Mutating a nanobody against a Myxococcus nuclear transport factor 2 family protein

The nanobody covered a mixed surface on its target, a nuclear transport factor 2 family protein from Myxococcus. Polar side chains projected from a helix, small nonpolar residues followed in a loop, and nearby lay a patch of aromatic rings and arginines. All structures and binding effects described here were computed, and none was measured.

Target sequence: MSPFAATLLATWLTAAPTDDLEAIRARVADYTEGVKSGDAARLQRAFHTEAKLLHVEPDGRLDIRPSSDFIQSAVQAPVPESEASVLQVDLHGSAAIVKVAMRTRRWSFIDYLTLLKVEGQWTIVNKAYHRAPRTNEDQRGAGP

Starting nanobody sequence: EVQLVESGGGLVQAGGSLRLSCVASGIIISDDAMAWYRQPPGNERDWVATINGDKLFYADSVKGRFTVSRDNAKNTLYLQMNSLEPEDTATYYCWDHWDQIWGQGTLVTVSS

Folding the sequences together gives this model.
């Protein structure tokens, strides 16, 4: 009688951080690709309805924009030439910060996306960002 | 530096017309998606109209009454507002999608 027939098939669901990383990257891609194509459904999946987009104007004033306004304008004005790269993902439990570099014709953006796992779904609840003019190194094929 | 400067606001009777202008400096807006927003007193900023190339978009509340346009030679965005209603009373803002900047706003007051 072989004692090896009792193979323990304890499937460990310890891959939750990996599953979370994949879900977070998918949600961020919904944002970046949604901007590129003007895809409302992707952008609505990416952002929580209460999410805000925030940055500081040159005069030091805080500018706050609801995600609904952002999504509407992104759908009306797709940016197919935009390029985006995920630079960092900092995940802990049900919260994450994702740093994204995004470039358009004229500007480079650094986004700090705050994500929460709300009712089992990762969603962007906040975007704080910085805008800078593109440098010569960033302006490949964009004219002088 | 990039600036958007709105003008043309003022007091107008209900049923009247007004033309707003947004002059851009530091950028050329001919290729940009441009929009008008408004903020009624004590309320959040609401989208009004967008122009992107040949595409025009309007909020339901202003369709048929407002027309967005631009004059590339003057680097200026316009909002023609007809059949004004008291509910159109707000500070009107110009928005450039590509540069993600606001103008300073121009006040429109529609009296009944």
């Amino acid at each position: 009688m072989s004692p090896f027939a009792a193979t323990l098939l304890a499937t460990w669901l310890t891959a939750a951080p990996t599953d979370d990383l994949e879900a977070i990257r998918a949600r961020v891609a919904d944002y970046t690709e949604g901007v590129k194509s003007g895809d409302a459904a992707r952008l609505q999946r990416a952002f929580h309805t209460e999410a805000k987009l925030l940055h500081v104007e040159p005069d030091g004033r805080l500018d706050i924009r609801p995600s609904s306004d952002f999504i509407q304008s992104a759908v009306q004005a797709p940016v197919p030439e935009s390029e985006a790269s995920v630079l960092q993902v900092d995940l802990h439990g049900s919260a994450a910060i994702v740093k994204v570099a995004m470039r358009t014709r004229r500007w480079s953006f650094i986004d700090y996306l705050t994500l929460l796992k709300v009712e089992g779904q990762w969603t962007i609840v906040n975007k704080a960002y910085h805008r800078a003019p593109r440098t010569n190194e960033d302006q490949r094929g964009a004219g002088p | 530096e990039v600036q958007l400067v709105e003008s043309g606001g003022g007091l107008v009777q209900a049923g009247g017309s007004l033309r707003l202008s947004c002059v851009a400096s530091g950028i050329i807006i001919s290729d940009d998606a441009m929009a008008w927003y408004r903020q009624p007193p004590g309320n959040e900023r609401d989208w009004v109209a967008t122009i992107n190339g040949d595409k025009l978009f309007y909020a339901d509340s202003v369709k048929g009454r407002f027309t967005v346009s631009r004059d590339n030679a003057k680097n200026t965005l316009y909002l023609q507002m007809n059949s004004l209603e008291p509910e159109d009373t707000a500070t009107y803002y110009c928005w450039d999608h590509w540069d993600q900047i606001w103008g300073q706003g121009t006040l429109v007051t529609v009296s009944s």

Numbering is sequential along each chain and follows no antibody scheme. At the start, the target's helical Q76 was surrounded by the binder's framework W47 and by T50, N52 and F57 of its second complementarity-determining region (CDR2). Binder A33 in CDR1 and H97 in CDR3 rested against target A77, while binder W98 and D99 reached the area around target V79 and R106. Each step was compared with the baseline, the best design up to that point.

1. The D99→N variant was set against the starting design, and its predicted binding was about the same. In CDR3, a salt bridge to target R106 became a neutral hydrogen bond, and binder Q100 gained packing against target R131. The charge at position 99 therefore seemed dispensable, but the mutation was not kept.

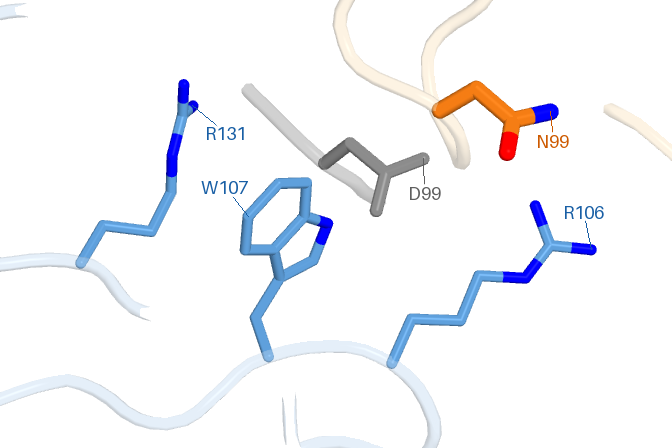
D99→N beside target R106, W107 and R131, with the old side chain gray, the new one orange and target residues blue. Dashes in these pictures mark polar contacts in a single prediction; the text goes by what most predictions agree on, which may be fewer bonds.

2. Taken on its own, I101→V appeared neutral for predicted binding. The CDR3 isoleucine had no steady contact with the target, and the smaller valine only grazed target R131, as suits a peripheral position. Binder Q100 gained a backbone hydrogen bond to that arginine without evident benefit, and the baseline stood.

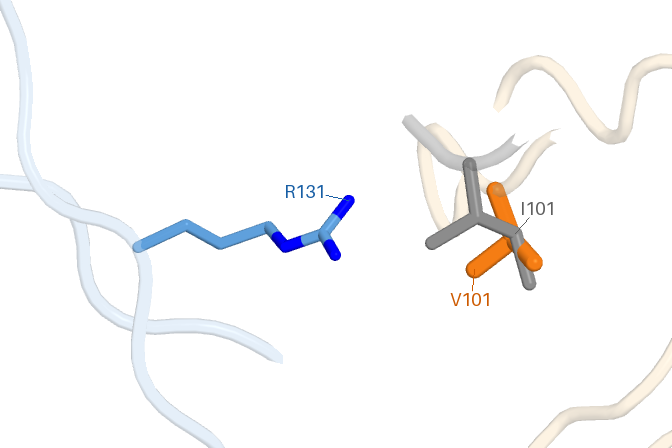
I101→V shown with target R131.

3. Introduced together into CDR3, W98→F and Q100→Y improved the predicted affinity. The tryptophan had lain against target V79, E81 and R105, whereas phenylalanine met target A77 and made a backbone hydrogen bond to W107. The glutamine had only brushed target F109 and R131, whereas tyrosine packed against both and against W107. A ring plausibly suited these aromatic neighbors and the flat end of the arginine, although neither mutation could be credited alone. Both entered the baseline.

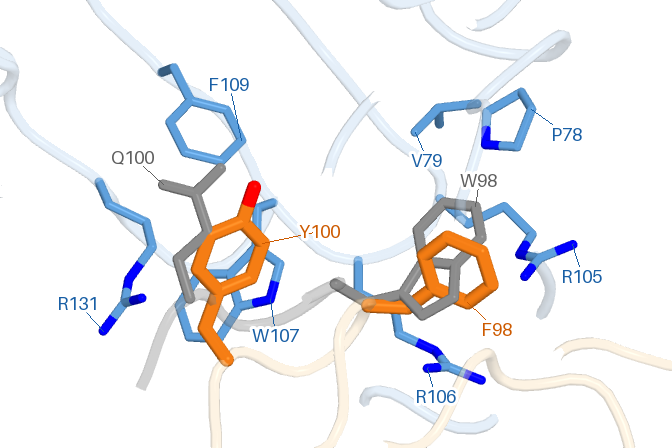
W98→F and Q100→Y among target V79, R105, W107, F109 and R131.

4. Set against the new baseline, the variant with T50→I and N52→Q was far inferior in predicted binding. These CDR2 residues had hydrogen-bonded to target Q76, with N52 reaching its backbone. Isoleucine lacks threonine's hydroxyl and glutamine carries its amide farther out, so either could have disturbed the arrangement. The variant could not be placed reliably on the target, leaving its contacts unknown.

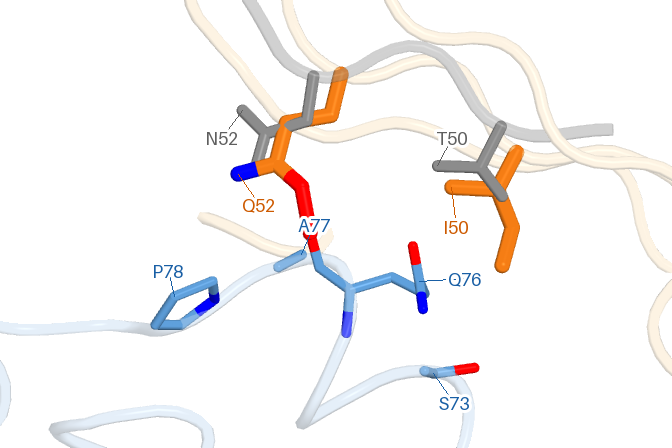
T50→I and N52→Q near target S73, Q76, A77 and P78.

5. By itself, D32→E appeared to favor binding in the model. Both acids formed a salt bridge from CDR1 to target R106, and glutamate's extra methylene may have allowed a more comfortable reach. The contacts did not clearly explain the gain, since binder A33 lost its packing against target A77 and binder D99 lost a backbone hydrogen bond to target W107. E32 was carried forward.

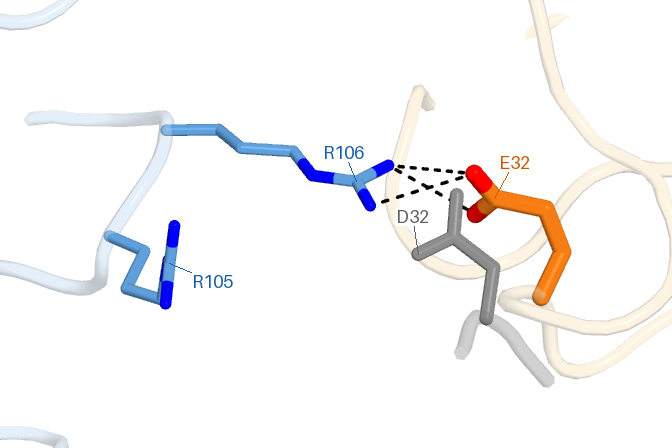
D32→E beside target R105 and R106.

6. Introduced into CDR2, F57→S severely compromised the predicted affinity. The phenylalanine had rested against target Q76, and with serine no dependable complex emerged. A small hydroxyl-bearing side chain probably could not replace the broad face that the ring offered the glutamine.

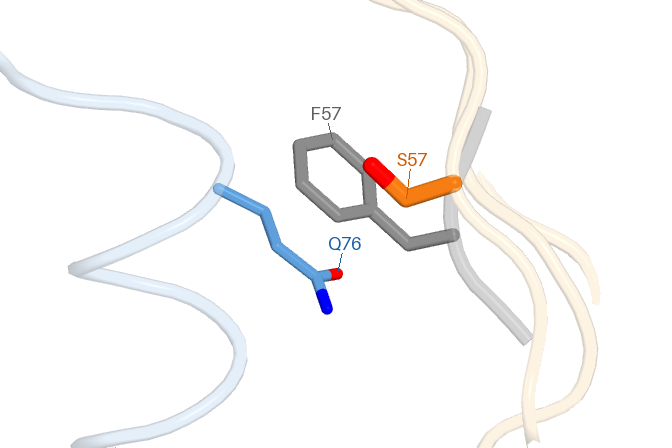
F57→S shown with target Q76.

7. D99→N was tried again, now against a baseline carrying E32, F98 and Y100, and its predicted binding was superior. As in step 1, the salt bridge to target R106 became a hydrogen bond, so this exchange alone did not explain the different outcome. Perhaps, with E32 engaging the same arginine and the neighboring CDR3 residues changed, a neutral amide fitted better than a second acid. N99 joined the baseline, illustrating how a mutation's value can depend on its background.

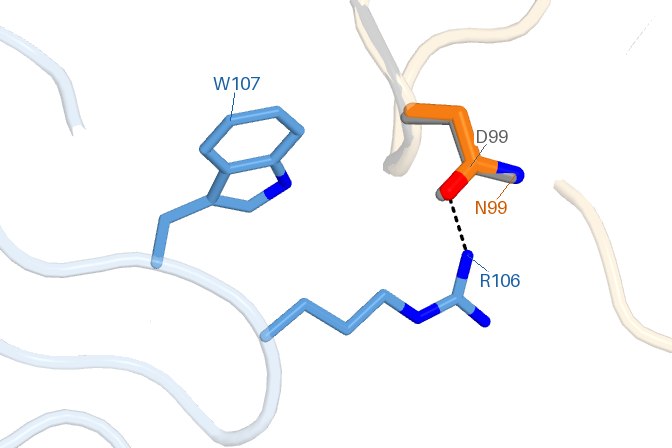
D99→N beside target R106 and W107.

8. Taken alone, E32→R appeared to disfavor modelled binding strongly. It replaced the acidic CDR1 partner of target R106 with another positive charge. Repulsion was a likely cause, though the variant's position on the target was too uncertain to show it.

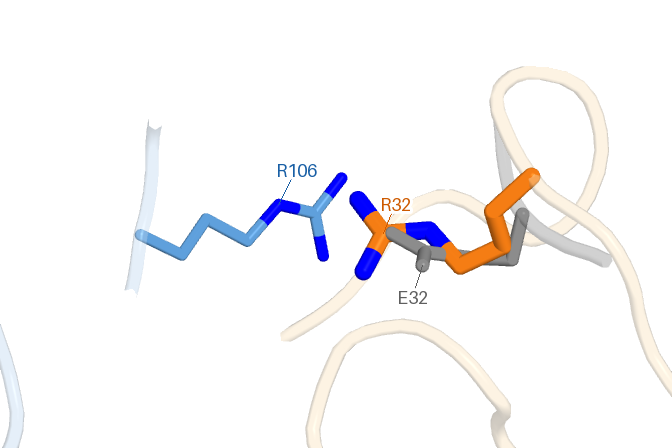
E32→R near target R106, with the variant laid onto the earlier design's pose.

9. Together, A33→L in CDR1 and N99→Q in CDR3 gave a much poorer predicted affinity. The alanine had lightly touched target A77, and the asparagine had hydrogen-bonded to target R106. Both replacements were larger, so crowding or a misplaced amide was possible, but no trustworthy binding arrangement was found and their effects could not be separated.

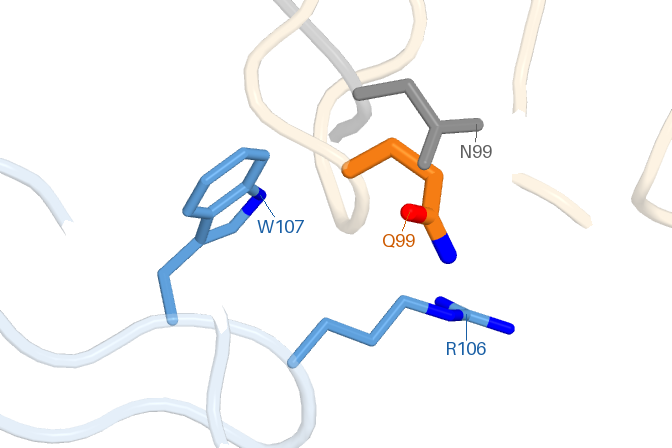
N99→Q shown with target R106 and W107.

10. Compared with the baseline, the F57→H variant was inferior in predicted binding. Histidine still lay against target Q76, but the binder's framework Y37, which by now engaged target D69 on the helix, lost its packing there. The smaller, more polar ring may have seated the binder less snugly along the helix.

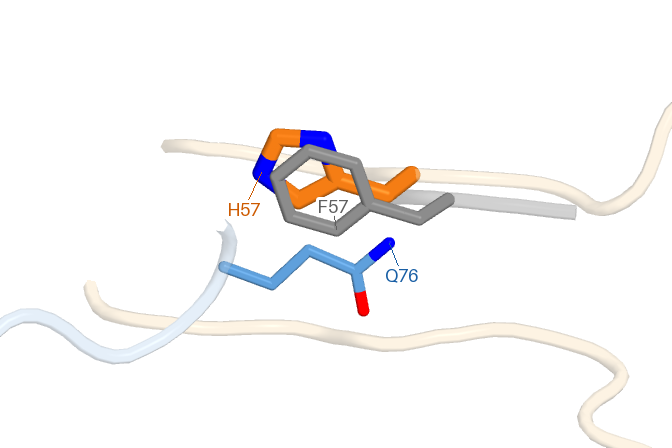
F57→H beside target Q76.

11. On its own, F57→R appeared highly unfavorable for computed binding. Arginine preserved the packing against target Q76, and binder H97 gained a hydrogen bond to target S73. However, binder T50 lost its hydrogen bond to Q76, and binder Y37 lost both its hydrogen bond and its packing with target D69. A flexible, charged chain seemed a poor support for the surrounding contacts.

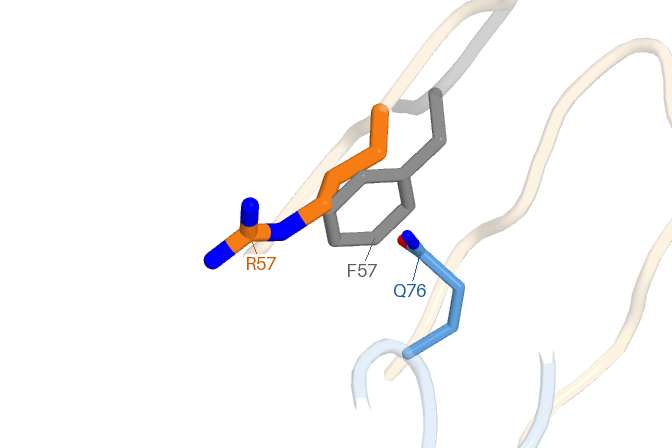
F57→R near target Q76.

12. Introduced as a pair, D31→Y and Y100→F lowered the predicted affinity. Position 31 in CDR1 only skimmed target R106 before and after, and F100 retained the packing against target W107, F109 and R131. Binder Y37 again lost its hold on target D69. The local contacts did not reveal whether the added ring, the lost charge or the missing hydroxyl was responsible.

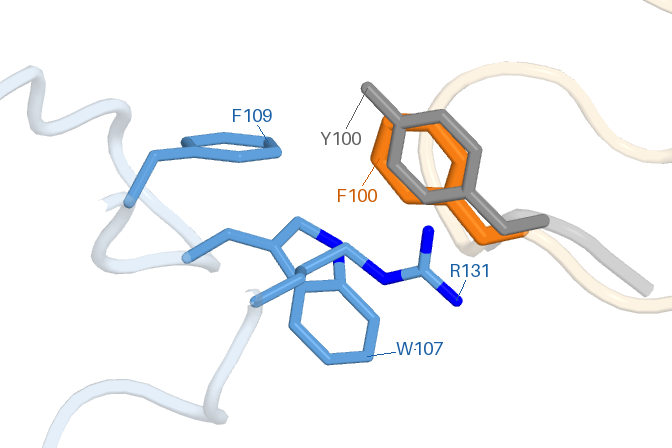
Y100→F among target W107, F109 and R131.

13. The CDR3 variant with H97→W and Y100→L was set against the baseline, and its predicted binding was far inferior. Tryptophan kept histidine's contacts with target S73 and A77, while leucine reached target W107 and R131 but no longer F109. Binder A33 and N99 gained packing against target A77 and R106, respectively, yet binder Y37 lost its contacts with target D69. Extra bulk at 97 or poorer coverage of the aromatic patch could have contributed.

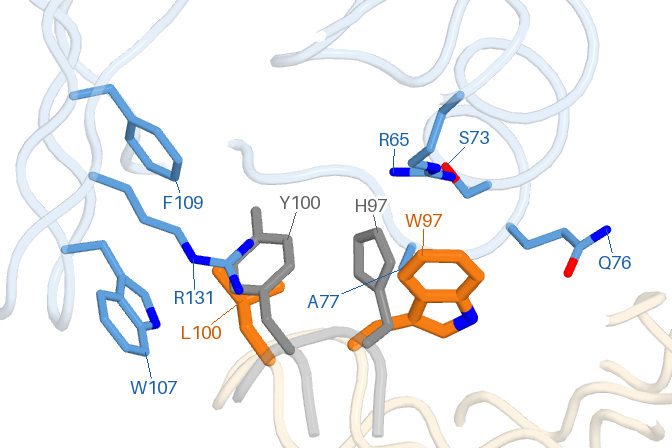
H97→W and Y100→L with target S73, A77, W107, F109 and R131.

14. Taken on its own, E32→F appeared to weaken predicted binding greatly. Phenylalanine could not form the salt bridge to target R106, and the model settled on no reliable complex. Read with step 8, this suggested that position 32 needed an acid, beyond simply avoiding a positive charge.

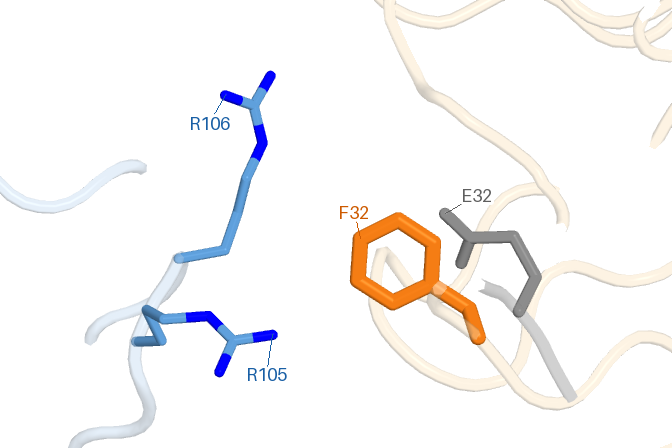
E32→F beside target R105 and R106.

15. Introduced into CDR3, Y100→I gave a sharply reduced predicted affinity. Isoleucine still met target F109 and R131 but lost W107. Like leucine, it covered only part of a patch that tyrosine and phenylalanine both spanned, which pointed to the value of a broad, flat ring.

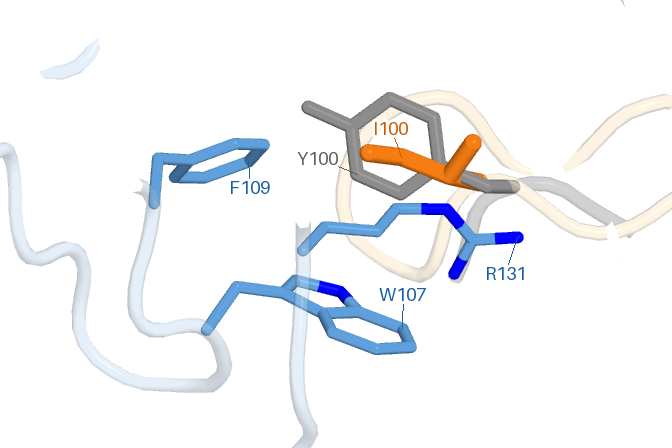
Y100→I among target W107, F109 and R131.

16. Against the baseline, the variant with T50→I and N99→M was predicted to bind far less well. Nonpolar side chains replaced the hydrogen-bonding partners of target Q76 and R106, and the binder's placement became uncertain. T50→I had now appeared in two poor variants, but never alone, so its share of the loss was unresolved.

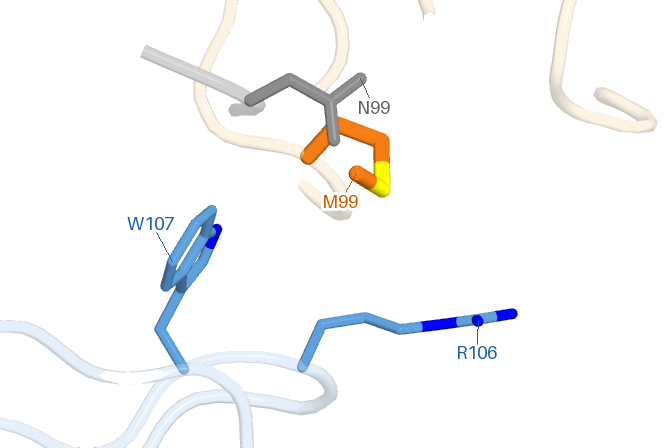
N99→M near target R106 and W107.

17. By itself, F57→L appeared to disfavor predicted binding heavily. Leucine still packed against target Q76, and new hydrogen bonds linked binder W47 to Q76 and binder H97 to target S73 and Q76. Once more, however, binder Y37 lost its hydrogen bond and packing with target D69. Neither hydrophobicity nor added hydrogen bonds seemed to make up for the phenyl ring.

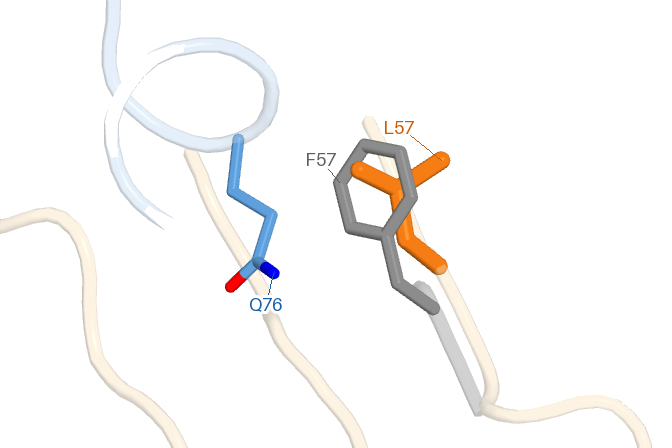
F57→L shown with target Q76.

The best design was the baseline established in step 7, carrying D32→E, W98→F, D99→N and Q100→Y. Its predicted binding was far better than that of the starting nanobody, and its interface was modelled with confidence.

Final nanobody sequence: EVQLVESGGGLVQAGGSLRLSCVASGIIISDEAMAWYRQPPGNERDWVATINGDKLFYADSVKGRFTVSRDNAKNTLYLQMNSLEPEDTATYYCWDHFNYIWGQGTLVTVSS

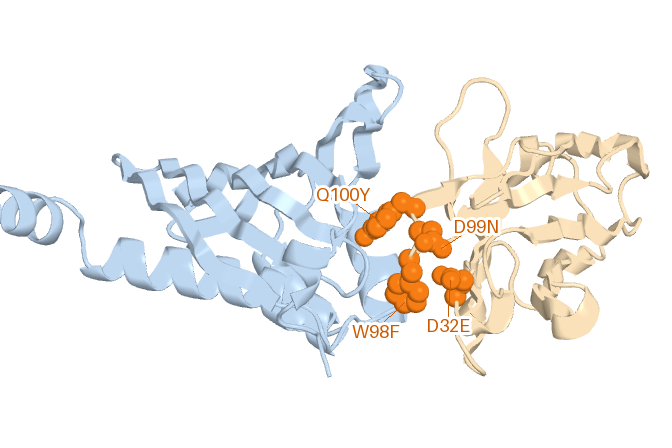
The whole final complex, with the target pale blue, the binder pale orange and side chains that differ from the start as orange spheres.

Along the target's helix, the predictions favored a binder that enclosed Q76, with W47 and F57 supplying rings and T50 and N52 supplying hydrogen bonds. Phenylalanine was preferred at 57, where histidine cost less than serine, arginine or leucine. The contact between binder Y37 and target D69 also seemed worth preserving, since several poorer variants weakened or lost it, although Y37 itself was never mutated.

Around target R106, the predictions favored an acid at binder position 32, preferably glutamate, together with a neutral asparagine at 99. They also favored the binder pair F98 and Y100, with F98 joining H97 against target A77 and Y100 spanning target W107, F109 and R131. The clearest things to avoid were removing the acid at 32, replacing the phenyl ring at 57 and putting a branched aliphatic residue at 100. Larger side chains at 31, 33, 50, 52, 97 and 99 were also suspect, though each was predicted to harm binding only in company with another mutation.